The target is TsaE from Zetaproteobacteria, a protein that helps make the tRNA modification threonylcarbamoyladenosine. The sequence used here may cover only one domain of it.

Target sequence: MQFLAVNEAATVEVACGLAARLKAGDVVALHGDLGAGKSFFSRAVMRALGVRDQALPSPTFAIIQEYDADGCRVAHMDWYRLDDAEEIEMLGVRDYFQPPWICLIEWPGRAPALLPGSVISVHLQCCDDHADARRIDIDG

The site of interest spans two stretches of the target. Ala62 to Glu66 runs from a loop into a strand, while Arg81 to Tyr96 forms loops and helical turns that mix acidic side chains with nonpolar ones.

The binder is a 77-residue minibinder with three helices, and it begins without a reliably modelled position on the target.

Starting design: SPLSREEFEAIKRRARRVLREVAQGKLSVKRPDDKERALRRLRSALAAVERGAESGAPRFRRWARRLAELIAEVAAR

In silico complex, binder last:
């Protein structure tokens, strides 16, 4: 499904629509360049799932964040600083690819082979004409 | 002598536990007692992984390198 979100509020509406379809065990892979809005989109999905507390842990090694949500748990991961699939495997990230977890993974291209076949892929792209506009493609 | 499968998995679980806590931001280093406790846990995991590497599980050398890097970073804080 493809969406043109003309502003941030429209991006949040797309995220809410996705969140409404997610179930425990689902894995969402977020693709896009720096500044494409992956973290903004992830936060909107998490809020729609019922994540209330957003403690800001130290960013030095905080590449997995766990949250309680409505009827599930959320694992938010950023693979940007990881070198390869072996480093990601050390963390046992596949433990999160099952209930009660919904996983949101930024920079999944670091280890695409670790993603399950049922992964939901979200592609975010900036629009040339409008700074706040986003092209959003959801496969899965 | 090579490690048994059970020994290998035990070393892996021990190291993974502390590595995951670091990755989750759950390993506090803000207070001196927290820093000392964190270093003790990381060094204990490193010793286990180094024993594994010496006992015929060379893939643990990559794990040992990562743990040593974390120890240096925590110690420098």

All structures and binding outcomes here are computed estimates, and none has been checked by experiment. Each trial makes one or more swaps in the binder and compares the result with the current lead, the best design so far.

## Trial 1: positions 20 and 73

True or false: with leucine in place of Arg20 and aspartate in place of Glu73, the binder would outperform the current lead.

Prediction: false, it would underperform. The first swap removes a positive charge from helix 1, and the second shortens an acidic side chain in helix 3. Neither design docks convincingly, and neither swap can be blamed alone. The starting design remains the current lead.

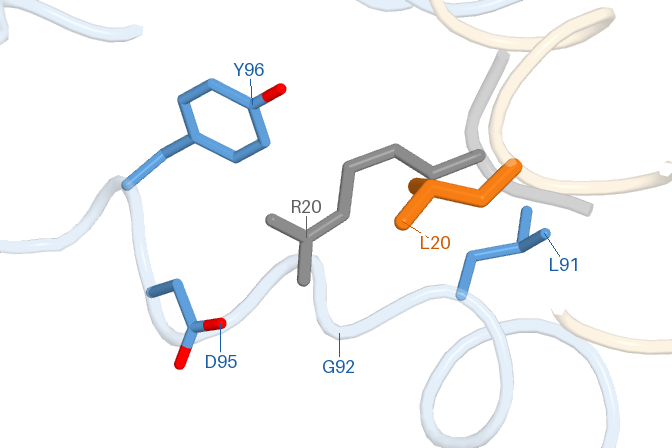
Leucine in place of Arg20, with target Leu91, Gly92, Asp95 and Tyr96; in close-ups the old side chain is gray, the new one orange and the target's residues blue. In every panel, a dashed line is a polar contact in that particular model; only those that persist from model to model count as bonds in the text.

## Trial 2: position 26

Is binding impaired by threonine in place of Lys26?

Prediction: yes, it is impaired. A long, positive side chain in a binder loop becomes short and neutral. With no dependable pose for either version, contacts cannot explain the loss, and Lys26 stays.

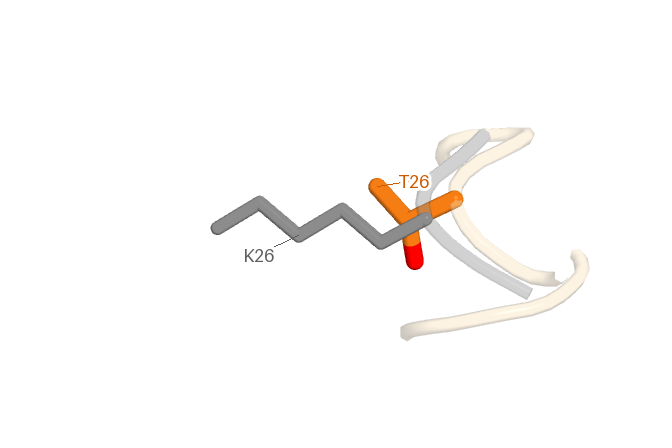
Threonine in place of Lys26, the old binder laid onto the new pose, with no target residue close enough to draw.

## Trial 3: position 66

Does histidine in place of the binder's Arg66 undermine the current lead's standing against the target?

Prediction: yes, it undermines it. Histidine gives this helix 3 position less reach and usually no charge. That might matter near an acidic surface, but the binder's placement is uncertain both before and after. Arg66 is kept.

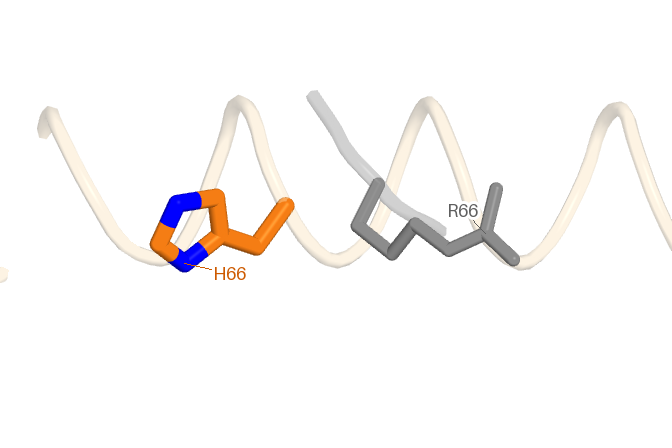
Histidine in place of Arg66, the old binder laid onto the new pose, with no target residue close enough to draw.

## Trial 4: position 23

True or false: with methionine in place of Ala23, the binder no longer matches the current lead.

Prediction: true, it binds less well. Methionine needs much more room on helix 1 than alanine does. Crowding is possible, though neither model is firm enough to show it. The swap is dropped.

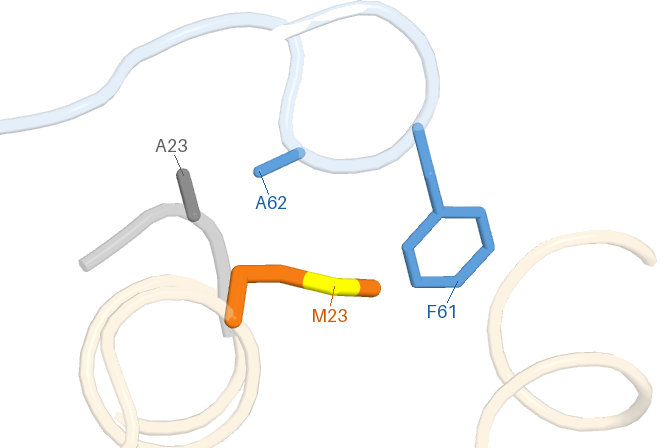
Methionine in place of Ala23, with target Phe61 and Ala62 and the old binder laid onto the new pose.

## Trial 5: position 59

Is this a worse binder with lysine in place of Arg59?

Prediction: no, it binds about the same. The swap keeps a long, positive side chain in helix 3, which may be why little changes. The binder still finds no settled position, and the current lead stands.

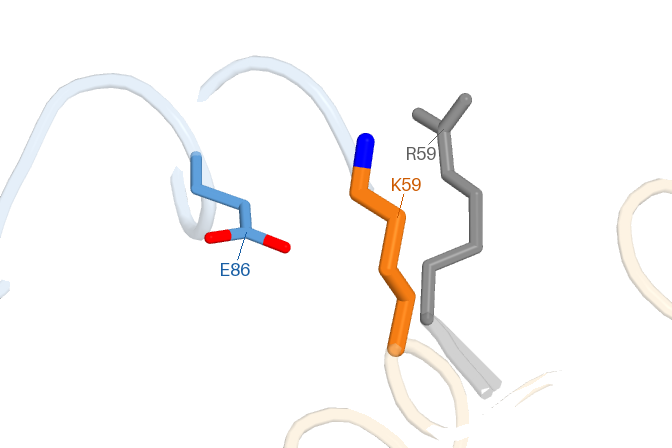
Lysine in place of Arg59, with target Glu86.

## Trial 6: position 20

True or false: a variant with histidine in place of Arg20 would outperform the current lead.

Prediction: false, it would fall short. This time the helix 1 arginine is replaced alone, so the loss belongs to this position. The docking is too uncertain to identify a lost partner, and Arg20 stays.

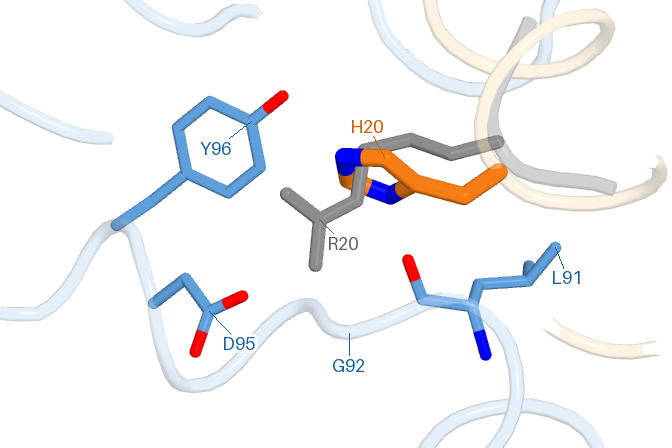
Histidine in place of Arg20, with target Leu91, Gly92, Asp95 and Tyr96.

## Trial 7: position 22

Is binding impaired by methionine in place of Val22?

Prediction: yes, it suffers. Both residues are nonpolar, but the swap trades a compact, branched side chain in helix 1 for a longer, flexible one. No trustworthy interface reveals why that hurts. Val22 is retained.

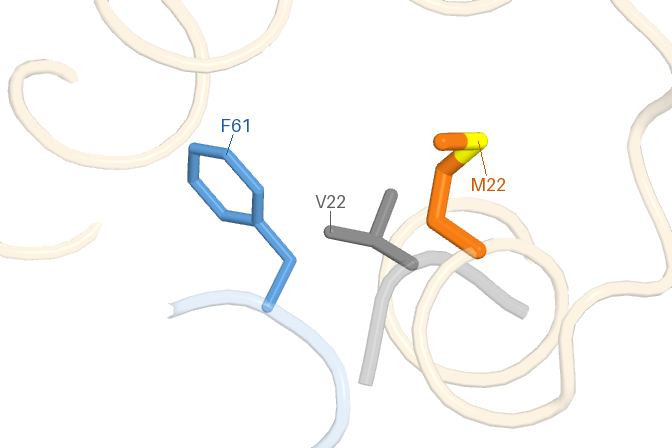
Methionine in place of Val22, with target Phe61.

## Trial 8: position 20

Does asparagine in place of Arg20 set the current lead back?

Prediction: yes, it does. Asparagine can form hydrogen bonds, but it lacks arginine's length and charge. Polarity alone seems insufficient here, although neither design has a clear pose to confirm this. The swap is discarded.

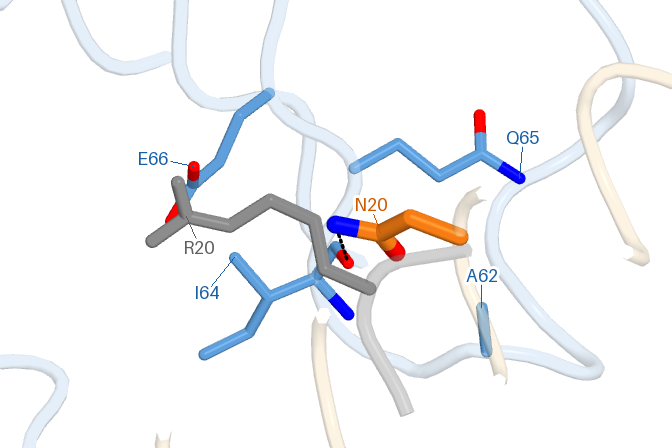
Asparagine in place of Arg20, with target Ala62, Ile64, Gln65 and Glu66 and the old binder laid onto the new pose.

## Trial 9: position 62

True or false: with serine in place of Arg62, the binder no longer keeps up with the current lead.

Prediction: true, it binds less well. Helix 3 gives up a long, positive side chain for a small hydroxyl-bearing one. Placement remains unresolved, so no particular contact accounts for the result. Arg62 stays.

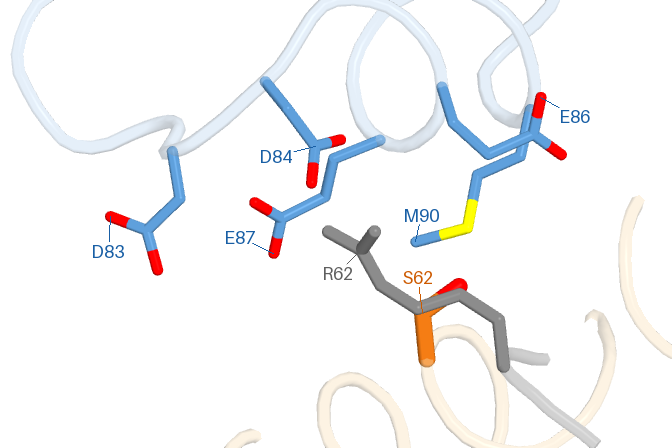
Serine in place of Arg62, with target Asp83, Asp84, Glu86, Glu87 and Met90.

## Trial 10: position 20

Is this a worse binder with glutamate in place of Arg20?

Prediction: yes, it binds worse. The charge is reversed, again without a reliable pose. Leucine (alongside another swap), histidine, asparagine and glutamate have all fared worse here, which suggests that arginine's reach and positive charge are useful. The current lead is unchanged.

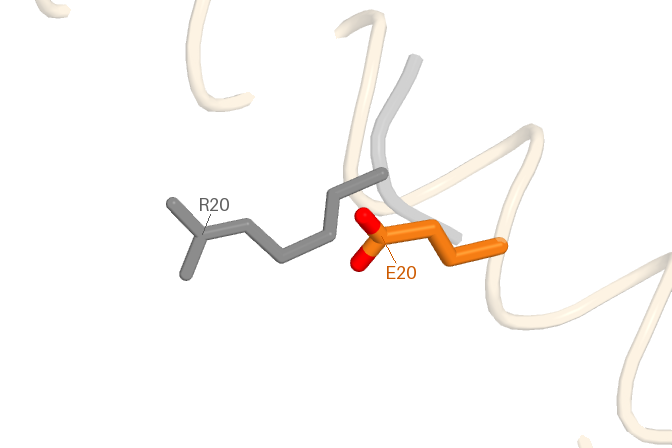
Glutamate in place of Arg20, the old binder laid onto the new pose, with no target residue close enough to draw.

## Trial 11: position 77

True or false: a variant with asparagine in place of Arg77 would outperform the current lead.

Prediction: false, the two would roughly tie. This is the binder's last residue, just beyond helix 3, and its charge appears to matter little. Neither version docks with any certainty, and the swap is not adopted.

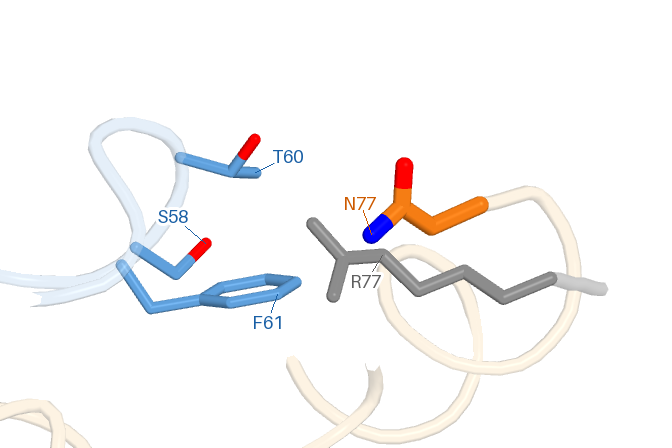
Asparagine in place of Arg77, with target Ser58, Thr60 and Phe61.

## Trial 12: positions 17 and 59

Is binding impaired by proline in place of Arg17 together with glycine in place of Arg59?

Prediction: not at all, it is greatly enhanced. The binder now takes up a well-defined position. Gly59 in helix 3 makes a backbone hydrogen bond to target Glu86, while Pro17 in helix 1 has no lasting contact with the target.

Having no side chain may let Gly59 bring its backbone close to the acid, which the bulky arginine and lysine might both prevent. Proline could contribute by reshaping helix 1. The swaps arrive together, so neither earns sole credit, and both pass into the new current lead.

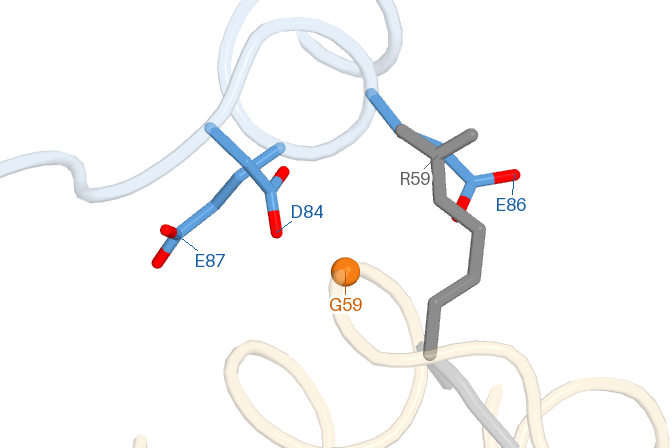
Glycine in place of Arg59, with target Asp84, Glu86 and Glu87 and the old binder laid onto the new pose.

## Trial 13: position 12

Does serine in place of Lys12 undermine what the current lead already does well?

Prediction: no, it builds on it. Lys12 in helix 1 rests against target Glu89 and Met90 and forms a salt bridge with Glu89. Ser12 keeps only the Met90 contact, but other binder residues step in: Arg5 pairs with Glu89, Ser1 hydrogen-bonds to Glu86, and Phe8 settles against Glu86 as Phe60 leaves it.

The smaller side chain plausibly lets the start of the binder sit more snugly, so giving up a salt bridge can pay when neighbours take over. Ser12 joins the current lead.

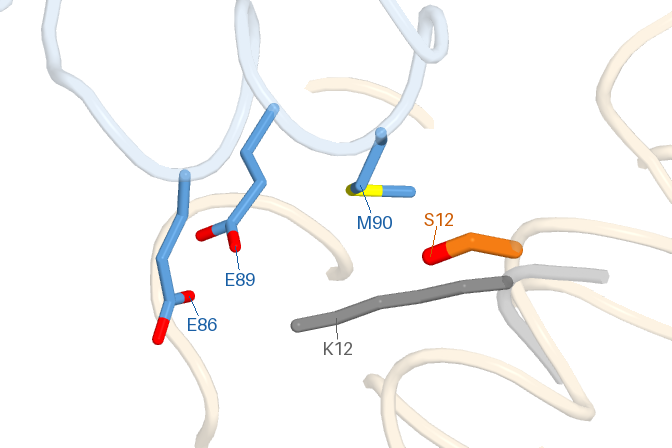
Serine in place of Lys12, with target Glu86, Glu89 and Met90.

## Trial 14: position 9

True or false: with alanine in place of Glu9, the binder no longer binds as well as the current lead.

Prediction: true, it binds less well. Glu9 in helix 1 lies near target Glu89, an apparent repulsion that alanine removes without making a steady contact of its own. Elsewhere, binder Ser1 loses its hydrogen bond to Glu86, Pro58 loses touch with Glu86, and Gln24 loses its backbone hydrogen bond to Gln65. A shift in the binder's seating may outweigh the relief. Glu9 stays.

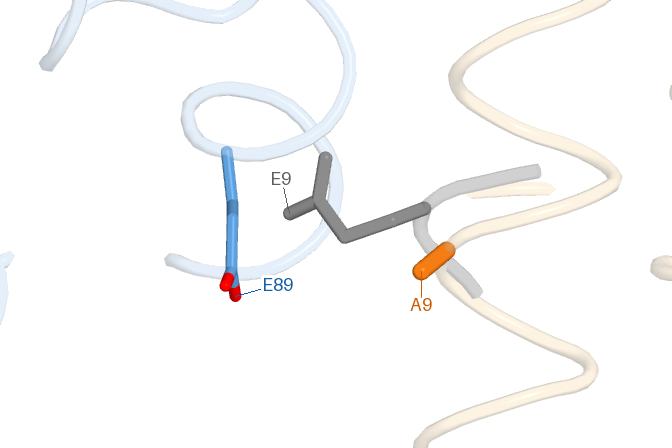
Alanine in place of Glu9, with target Glu89.

## Trial 15: position 60

Is this a worse binder with leucine in place of Phe60?

Prediction: yes, it binds worse. Either side chain reaches target Met90 from helix 3. With leucine, binder Arg16 and Arg62 gain salt bridges to Asp95 and Glu87, respectively. However, Arg16 loses its hydrogen bond to the Met90 backbone, and Ser1 and Pro58 lose their contacts with Glu86. The broad aromatic ring may support a fit that extra charge pairs cannot replace. Phe60 is kept.

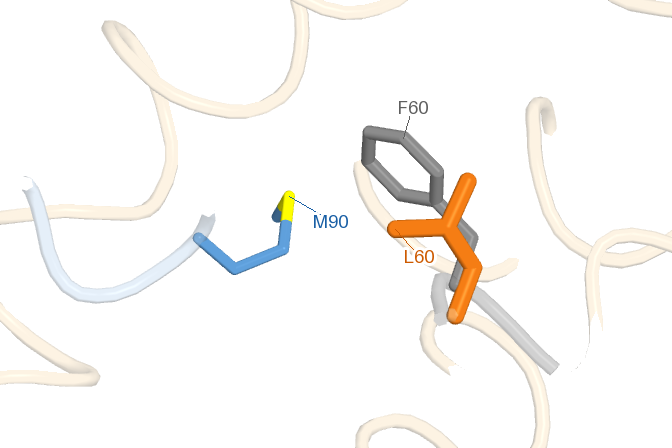
Leucine in place of Phe60, with target Met90.

## Trial 16: position 62

True or false: a variant with asparagine in place of Arg62 would outperform the current lead.

Prediction: false, it would underperform by a wide margin. Arg62 lies against target Asp83 and Glu87 and forms a salt bridge with Asp83. With asparagine, the binder no longer has a dependable pose at all. Like serine earlier, asparagine is short and neutral, so this acidic patch appears to need a long, positive partner. Arg62 remains.

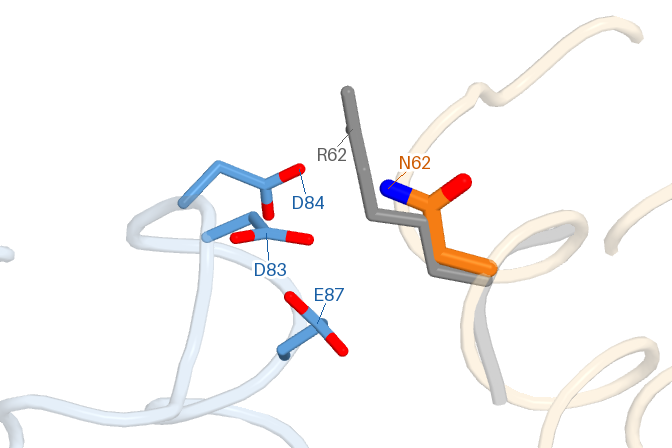
Asparagine in place of Arg62, with target Asp83, Asp84 and Glu87 and the variant laid onto the earlier design's pose.

## Trial 17: positions 24 and 49

Is binding impaired by histidine in place of Gln24 together with isoleucine in place of Val49?

Prediction: yes, it is impaired. Gln24 in helix 1 touches target Ile64 and hydrogen-bonds to Glu66. His24 keeps the Ile64 contact and a backbone hydrogen bond to Gln65, but merely leans on Glu66. In helix 2, Val49 nestles against target Met90, whereas the larger Ile49 only grazes it. Either change could explain the loss, and neither is carried forward.

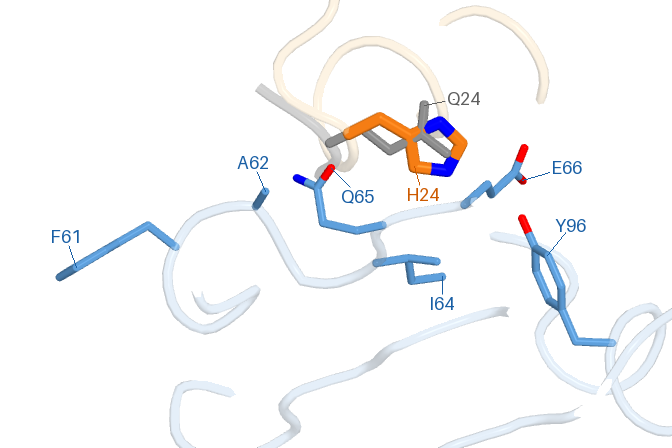
Histidine in place of Gln24, with target residues including Ile64, Gln65 and Glu66.

## Trial 18: position 14

Does glutamate in place of Arg14 undermine what the current lead already does well?

Prediction: no, it improves on it. Neither residue at this helix 1 position holds a contact with the target, and binder Gln24 even loses its backbone hydrogen bond to Gln65. The contacts therefore do not explain the gain. Glutamate might steady the helix by offsetting nearby arginines, but that is conjecture. Glu14 enters the current lead.

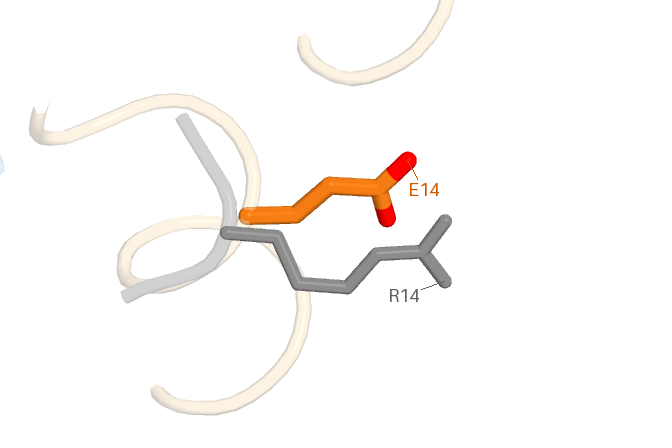
Glutamate in place of Arg14, with no target residue close enough to draw.

## What the target favors

The best design overall carries Ser12, Glu14, Pro17 and Gly59. It is predicted to bind far better than the starting design, through a confidently modelled interface.

Final design: SPLSREEFEAISREARPVLREVAQGKLSVKRPDDKERALRRLRSALAAVERGAESGAPGFRRWARRLAELIAEVAAR

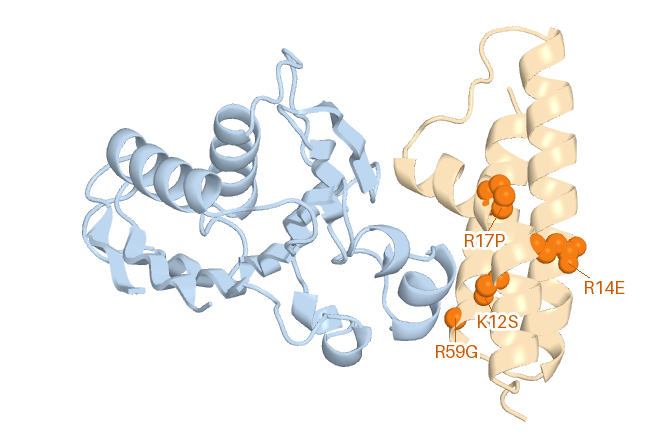
The whole final complex, with the target pale blue, the binder pale orange and the side chains that differ from the start as orange spheres.

The predictions favor long, positive side chains facing the target's acids. Binder Arg62 pairs with Asp83, Arg66 with Glu87, Arg20 with Asp95 and Arg5 with Glu89. Arg20 also hydrogen-bonds to the backbone of target Leu91 and Gly92, Arg16 to that of Met90, and Arg66 to that of Arg81. These roles may explain the early losses at binder positions 20, 62 and 66, where shorter, neutral or acidic replacements are best avoided.

The models also favor nonpolar cover for target Met90, supplied by binder Phe8, Leu19, Phe60 and Trp63, with phenylalanine preferred to leucine at 60. Trp63 additionally touches Leu91 and hydrogen-bonds to the Glu87 backbone.

Small residues seem to suit the close approaches: binder Ser12 beside Met90, Gly59 beside Glu86, and Ala23 against Ile63 and Ile64, where the two backbones hydrogen-bond. Next door, binder Gln24 offers an amide to target Glu66.

Finally, the predictions argue against designing by charge alone. Giving up the Lys12 salt bridge helps, while removing the apparent repulsion at Glu9 hurts. They favor a close overall fit, with arginines placed where they can reach the target's acids and exposed backbone.